# Substitutions in a minibinder against a putative pterin-4-alpha-carbinolamine dehydratase

Target sequence: MTDKKNLLKKKCVPCEDKNIKPLGRADAQDYLDEIPGWALDQDAKKISKEFKFQDFIGAINFVERVADIAEEEGHHPDIHIHYNKVLLELTTHAIGGLSENDFIMAAKIDAYN

Starting binder, 84 residues: MSFAEKVKEILRFLRRVYEELKEIMRKLGLKGEPQIEDPISYRPEEGKMTEPQEKKVPEEVKKKYIAKYMREFEELKRKILSSQ

The site on the target, a putative pterin-4-alpha-carbinolamine dehydratase, comprised a helical surface from Phe56 to Glu71, a loop bearing His76 and Pro77, and a strand from Asp78 to His82, followed by Tyr83. The binder's first helix laid Phe3, Ala4, Val7, Leu11, Leu14 and Tyr18 against the helical surface, while its Lys8 and Arg15 formed salt bridges with target Asp68 and Glu64. Alongside, binder Ile40 and Tyr42 made backbone hydrogen bonds with target Ile81 and Ile79, respectively.

All structures and binding effects described here were predicted by computation and are not experimental findings. Each step was made from, and compared with, the best design so far, called the reference.

## Step 1: Y42S

The Y42S substitution ranked lower than the starting design and was dropped. Serine at this loop position hydrogen-bonded to target Pro77 and Asp78, but lacked the tyrosine's backbone bond to Ile79. Binder Ile40 also lost its bond to target Ile81, suggesting that the new polar contacts did not make up for loosened strand pairing.

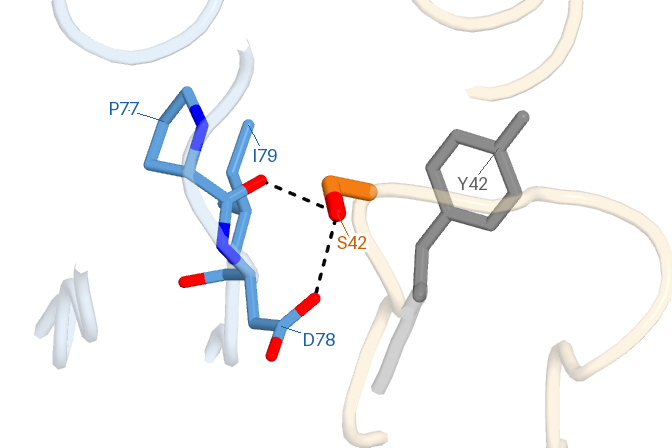
Y42S beside target Pro77, Asp78 and Ile79, with the old side chain in gray, the new one in orange and target residues in blue. Throughout, dashed lines are the polar contacts of just the one model drawn; the text counts only contacts that most of the models share.

## Step 2: R15E, R43M and E46M

Together, R15E, R43M and E46M ranked far lower, and the binder could not be placed reliably. In the reference, Arg15 had paired with target Glu64, and Arg43 with target Asp78 and Glu89. Losing both positive charges beside an acidic surface may have outweighed any relief of the repulsion between binder Glu46 and target Asp78.

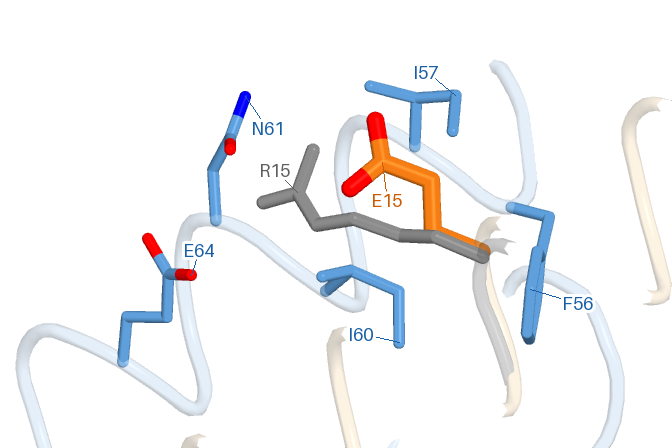
R15E with target Ile60, Asn61 and Glu64.

## Step 3: Q35L and P39T

The design with Q35L and P39T ranked higher and became the reference. Loop residue Gln35 had made no lasting contact, whereas leucine rested against target Tyr83. In the binder strand, Pro39 had leaned on target His82; threonine hydrogen-bonded to that residue and to the backbone of Ile81. Covering an aromatic ring and replacing proline with a hydrogen-bond donor could each have helped, although binder Arg15 lost its salt bridge.

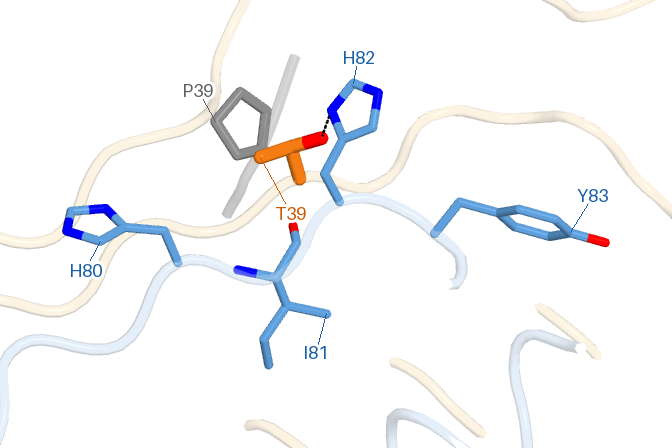
P39T alongside target His80, Ile81, His82 and Tyr83.

## Step 4: K8V, I36T and I40M

Combining K8V, I36T and I40M gave a much lower rank and no dependable model of the complex. Valine could not keep the salt bridge to target Asp68, threonine made the loop near target Tyr83 more polar, and methionine replaced a branched residue well suited to a strand. Their separate costs remained unknown.

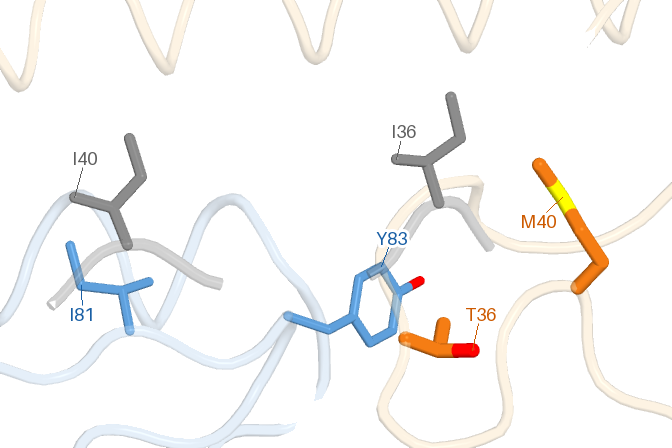
I40M and I36T laid onto the earlier design's pose, near target Ile81 and Tyr83.

## Step 5: L14Y, I40V and E45I

The L14Y, I40V and E45I variant ranked far below the reference. Helix position 14 traded target Ile60 and Ile81 for Phe56, Val40 lacked the backbone bond to target Ile81, and loop position 45 left target His93. Binder Ile36 gained contacts with target Phe56 and Tyr83, but these apparently did not offset the disturbance elsewhere.

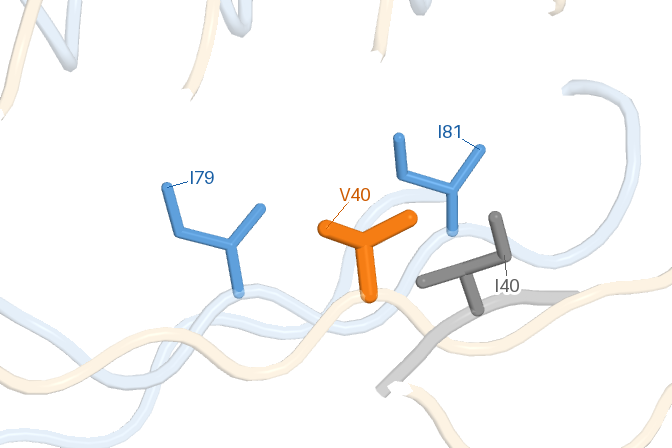
I40V opposite target Ile79 and Ile81.

## Step 6: D38Q

On its own, D38Q ranked higher and was carried forward. Asp38 in the binder strand had only grazed target Ile81; glutamine lay against it and paired with its backbone. Binder Ile36 gained packing with target Phe56 and a backbone bond to Tyr83, to which binder Glu37 also hydrogen-bonded, while a few other packing contacts lapsed.

Target Ile81 had previously paired with binder Ile40, so the strand appeared to have shifted register by two residues. Glutamine generally suits strands better than aspartate does, which may have favored this arrangement.

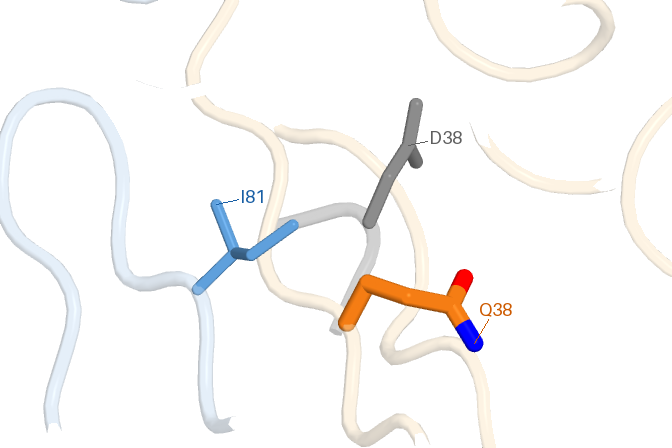
D38Q beside target Ile81, with the old binder laid onto the new pose.

## Step 7: F3Y, Y42S and V57L

A higher rank followed F3Y, Y42S and V57L, and all three entered the reference. Tyr3 kept the phenylalanine's contacts with target Ala67, Ala70, Glu71 and His76, though not Pro77. Ser42 gave up packing against target His76 and His93, and loop position 57 stayed off the interface. These contacts did not explain the gain. Unlike in step 1, however, Tyr42 had already ceased pairing with target Ile79, which perhaps made it easier to replace.

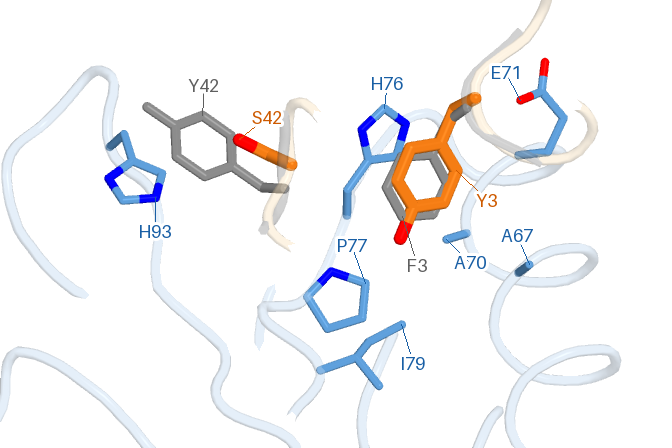
F3Y and Y42S among target residues including Ala67, Glu71, His76 and His93.

## Step 8: A4F, I36E and I40Y

With A4F, I36E and I40Y, the design ranked far lower and had no trustworthy bound arrangement. Binder Ala4 had sat against target Ala67 and Glu71, where a phenyl ring may not have fitted. Glutamate put a charge where Ile36 had covered target Phe56, and tyrosine enlarged position 40, by then paired with target Ile79. Any of these could have been responsible.

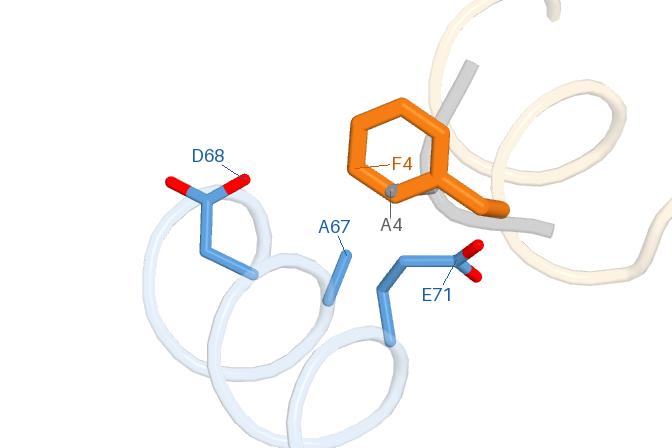
A4F facing target Ala67, Asp68 and Glu71.

## Step 9: Y18W, L30I and Y69W

The Y18W, L30I and Y69W substitutions ranked higher, giving a new reference. Like the tyrosine before it, Trp18 in the first helix lay against target Phe56 and Ile57. Loop position 30 and second-helix position 69 made no lasting target contact before or after. The larger indole may have covered the hydrophobic patch more fully, but its contribution was not isolated.

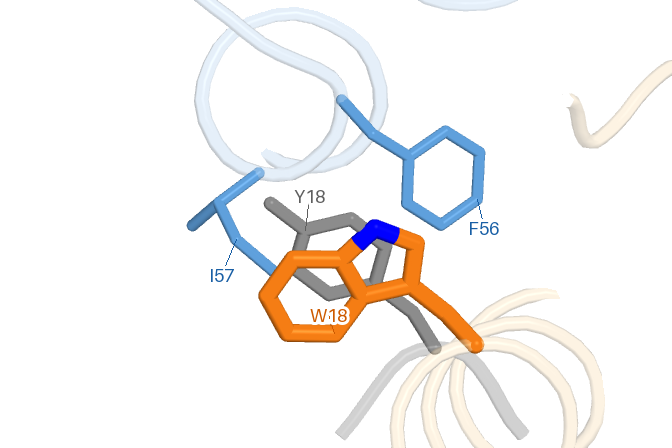
Y18W against target Phe56 and Ile57.

## Step 10: E45Y, G47F and K79R

Introducing E45Y, G47F and K79R lowered the rank sharply. None of these positions engaged the target steadily in either design, so direct contacts offered no explanation. Replacing a flexible glycine and an acidic residue with aromatics might have altered the loop; elsewhere, binder Thr39 stopped packing against target His80.

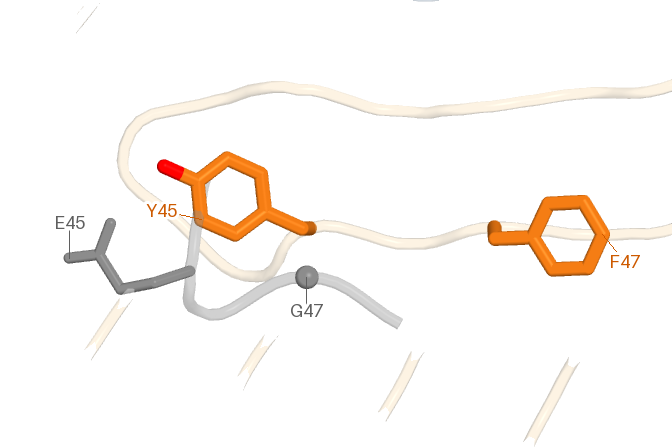
E45Y and G47F, with the old binder laid onto the new pose and no target residue near enough to draw.

## Step 11: W18Y, R43E and K68R

The combination of W18Y, R43E and K68R ranked lower. Tyr18 still reached target Phe56 and Ile57, and the other two positions remained without stable target contacts. The result was consistent with a preference for tryptophan at position 18, although the charge reversal at position 43 could also have mattered.

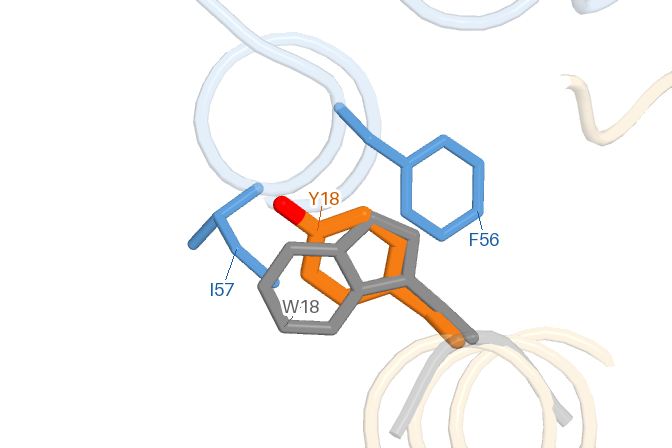
W18Y next to target Phe56 and Ile57.

## Step 12: S2N, L11E and R15K

The variant carrying S2N, L11E and R15K ranked much lower, and its placement was uncertain. Binder Leu11 had nestled among target Ile60, Val63 and Glu64, while Arg15 had touched target Ile57 and Ser2 was peripheral. Burying a carboxylate beside hydrophobic residues and another acid seemed the likeliest cause, though L11E was not tested alone.

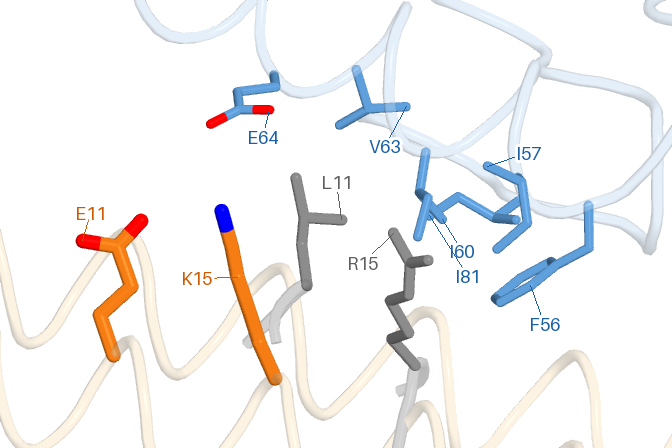
L11E and R15K laid onto the earlier design's pose, near target Ile57, Ile60, Val63 and Glu64.

## Step 13: P52E, K64E and M70E

Three glutamate substitutions, P52E, K64E and M70E, ranked far lower. The first lay in a loop and the others in the second helix, all without persistent target contacts. Binder Glu33 and Ser42 even gained hydrogen bonds to the target, so the cost may have lain in the binder's fold or overall charge.

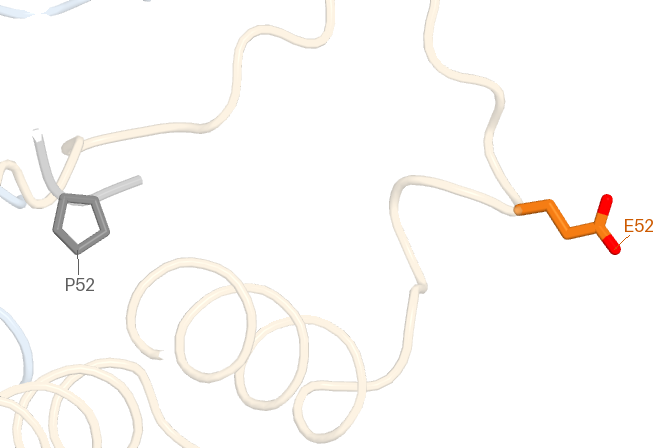
P52E, with the old binder laid onto the new pose and no target residue within drawing range.

## Step 14: K8L, E37D and S42T

After K8L, E37D and S42T, the design ranked below the reference. Leu8 rested on target Glu64 in place of the lysine's salt bridge to Asp68. The shorter Asp37 hydrogen-bonded to the backbone of target Tyr83 but no longer packed against that residue. These losses plausibly outweighed the contact Thr42 made with target His76.

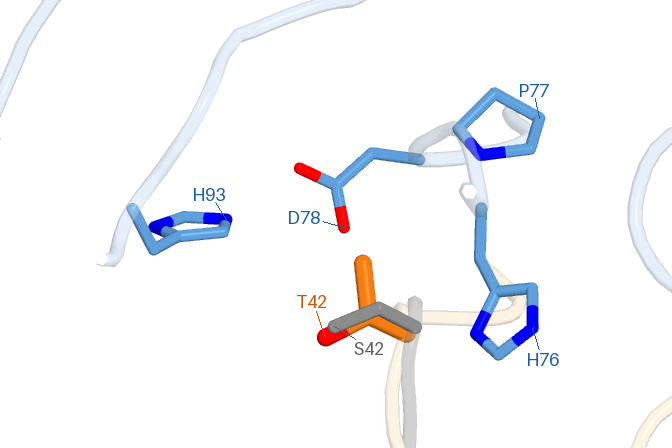
S42T near target His76, Pro77, Asp78 and His93.

## Step 15: W18Y, Q38D and S42Y

Restoring three starting residues through W18Y, Q38D and S42Y gave a far lower rank. Tyr18 kept the same partners, but Asp38 lost the backbone bond to target Ile81, and binder Ile36 lost its bond to target Tyr83. Tyr42 paired with target Ile79 again, suggesting a return toward the original strand register.

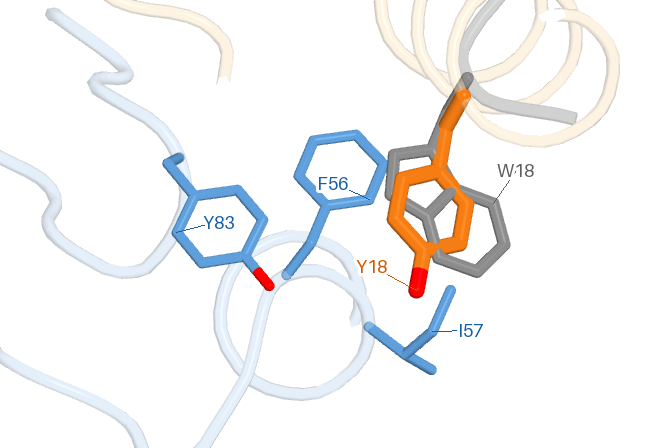
W18Y with target Phe56, Ile57 and Tyr83.

## Step 16: Y3T, K8W and E37W

The Y3T, K8W and E37W design ranked much lower. Of the tyrosine's target partners, the small Thr3 kept only His76. Trp8 merely brushed the target helix where lysine had formed a salt bridge, and position 37 moved from target Tyr83 to His82. Poorer anchoring of the start of the binder helix was a plausible contributor.

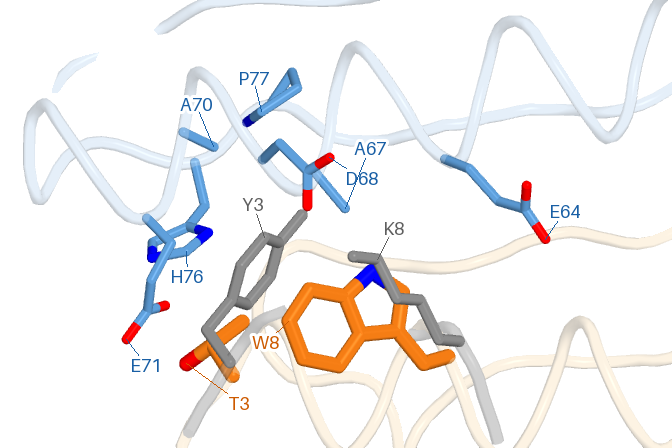
Y3T and K8W facing target residues including Ala67, Asp68, Glu71 and His76.

## Step 17: W18Y and E54K

Paired with E54K, W18Y ranked lower. Position 18 retained target Phe56 and Ile57, and loop position 54 had no steady partner. As in step 11, binder Leu14 gained packing while Thr39 lost it. The repetition strengthened the case for tryptophan without separating it from the accompanying substitutions.

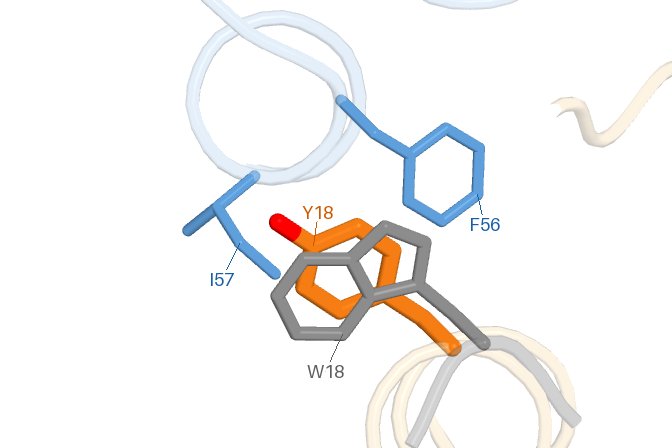
W18Y at target Phe56 and Ile57.

## Step 18: P52E

Alone, P52E ranked far lower, showing that it sufficed for a large drop like that of step 13. Neither residue held a contact with the target, and the contacts gained by binder Ser42 did not account for the result. Proline restricts backbone rotation and may have held this loop in a useful shape.

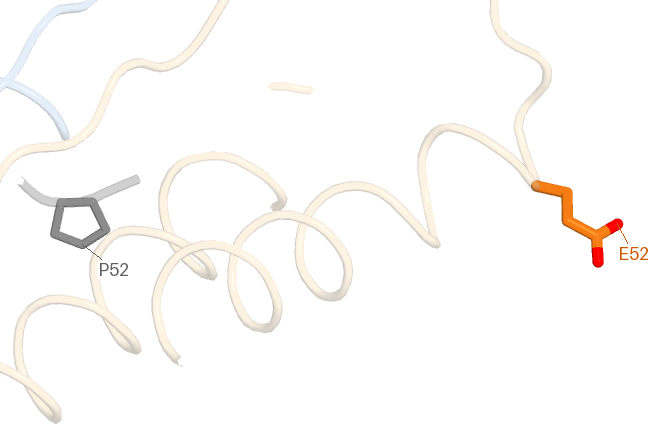
P52E, with the old binder superposed on the new pose and no target residue close enough to show.

## Step 19: W18Y, L35P and S42Y

The W18Y, L35P and S42Y substitutions ranked far below the reference. Position 18 kept its partners, Pro35 lost the leucine's contact with target Tyr83, and Tyr42 regained the backbone bond to target Ile79. Proline may have distorted the approach to the binder strand, while Tyr42 may have encouraged the earlier pairing.

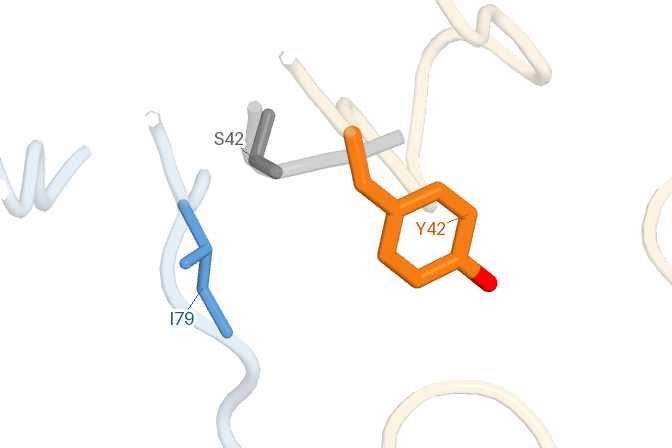
S42Y beside target Ile79, with the old binder laid onto the new pose.

## The resulting design

The design from step 9 was the best overall. It ranked far higher than the start, had a confidently predicted interface, and carried F3Y, Y18W, L30I, Q35L, D38Q, P39T, Y42S, V57L and Y69W.

Final sequence: MSYAEKVKEILRFLRRVWEELKEIMRKLGIKGEPLIEQTISSRPEEGKMTEPQEKKLPEEVKKKYIAKWMREFEELKRKILSSQ

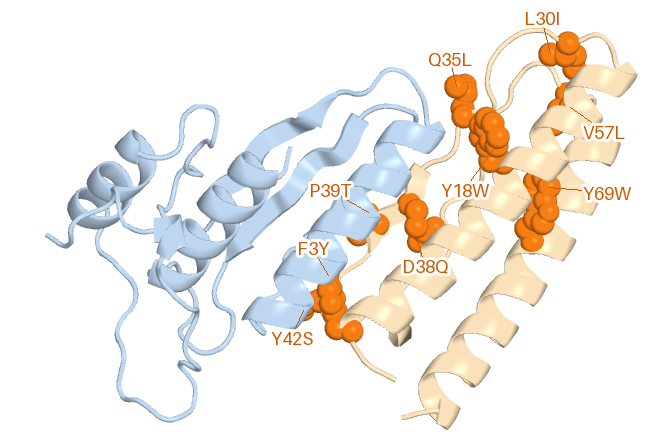
The whole final complex, with the target in pale blue, the binder in pale orange and side chains differing from the start as orange spheres.

## What the predictions favored

The predictions favored a binder helix with a largely hydrophobic face. It offered an aromatic residue at position 3 near target Ala70 and His76, compact Ala4 and Val7 against target Ala67, Leu11 against target Ile60 and Val63, and a large aromatic, probably best as tryptophan, at position 18 over target Phe56 and Ile57. Binder Lys8 supplied a positive charge opposite target Asp68.

They also favored backbone pairing of binder Ile36, Gln38 and Ile40 with target Tyr83, Ile81 and Ile79, respectively. Hydrophobic Leu35 and the long, polar Glu37 flanked target Tyr83, and Thr39 hydrogen-bonded to target His80. Glutamine at position 38 was the only gain traced to a single substitution; the other interface preferences were inferred from contacts and grouped changes.

The predictions argued most directly against replacing binder Pro52 with glutamate, even though it lay off the interface. With less certainty, they counseled against acids at hydrophobic positions 11 and 36, bulk at position 4, a small residue at position 3, loss of Lys8 and proline at position 35. Extra contacts did not rescue variants in which the strand pairing had been disrupted.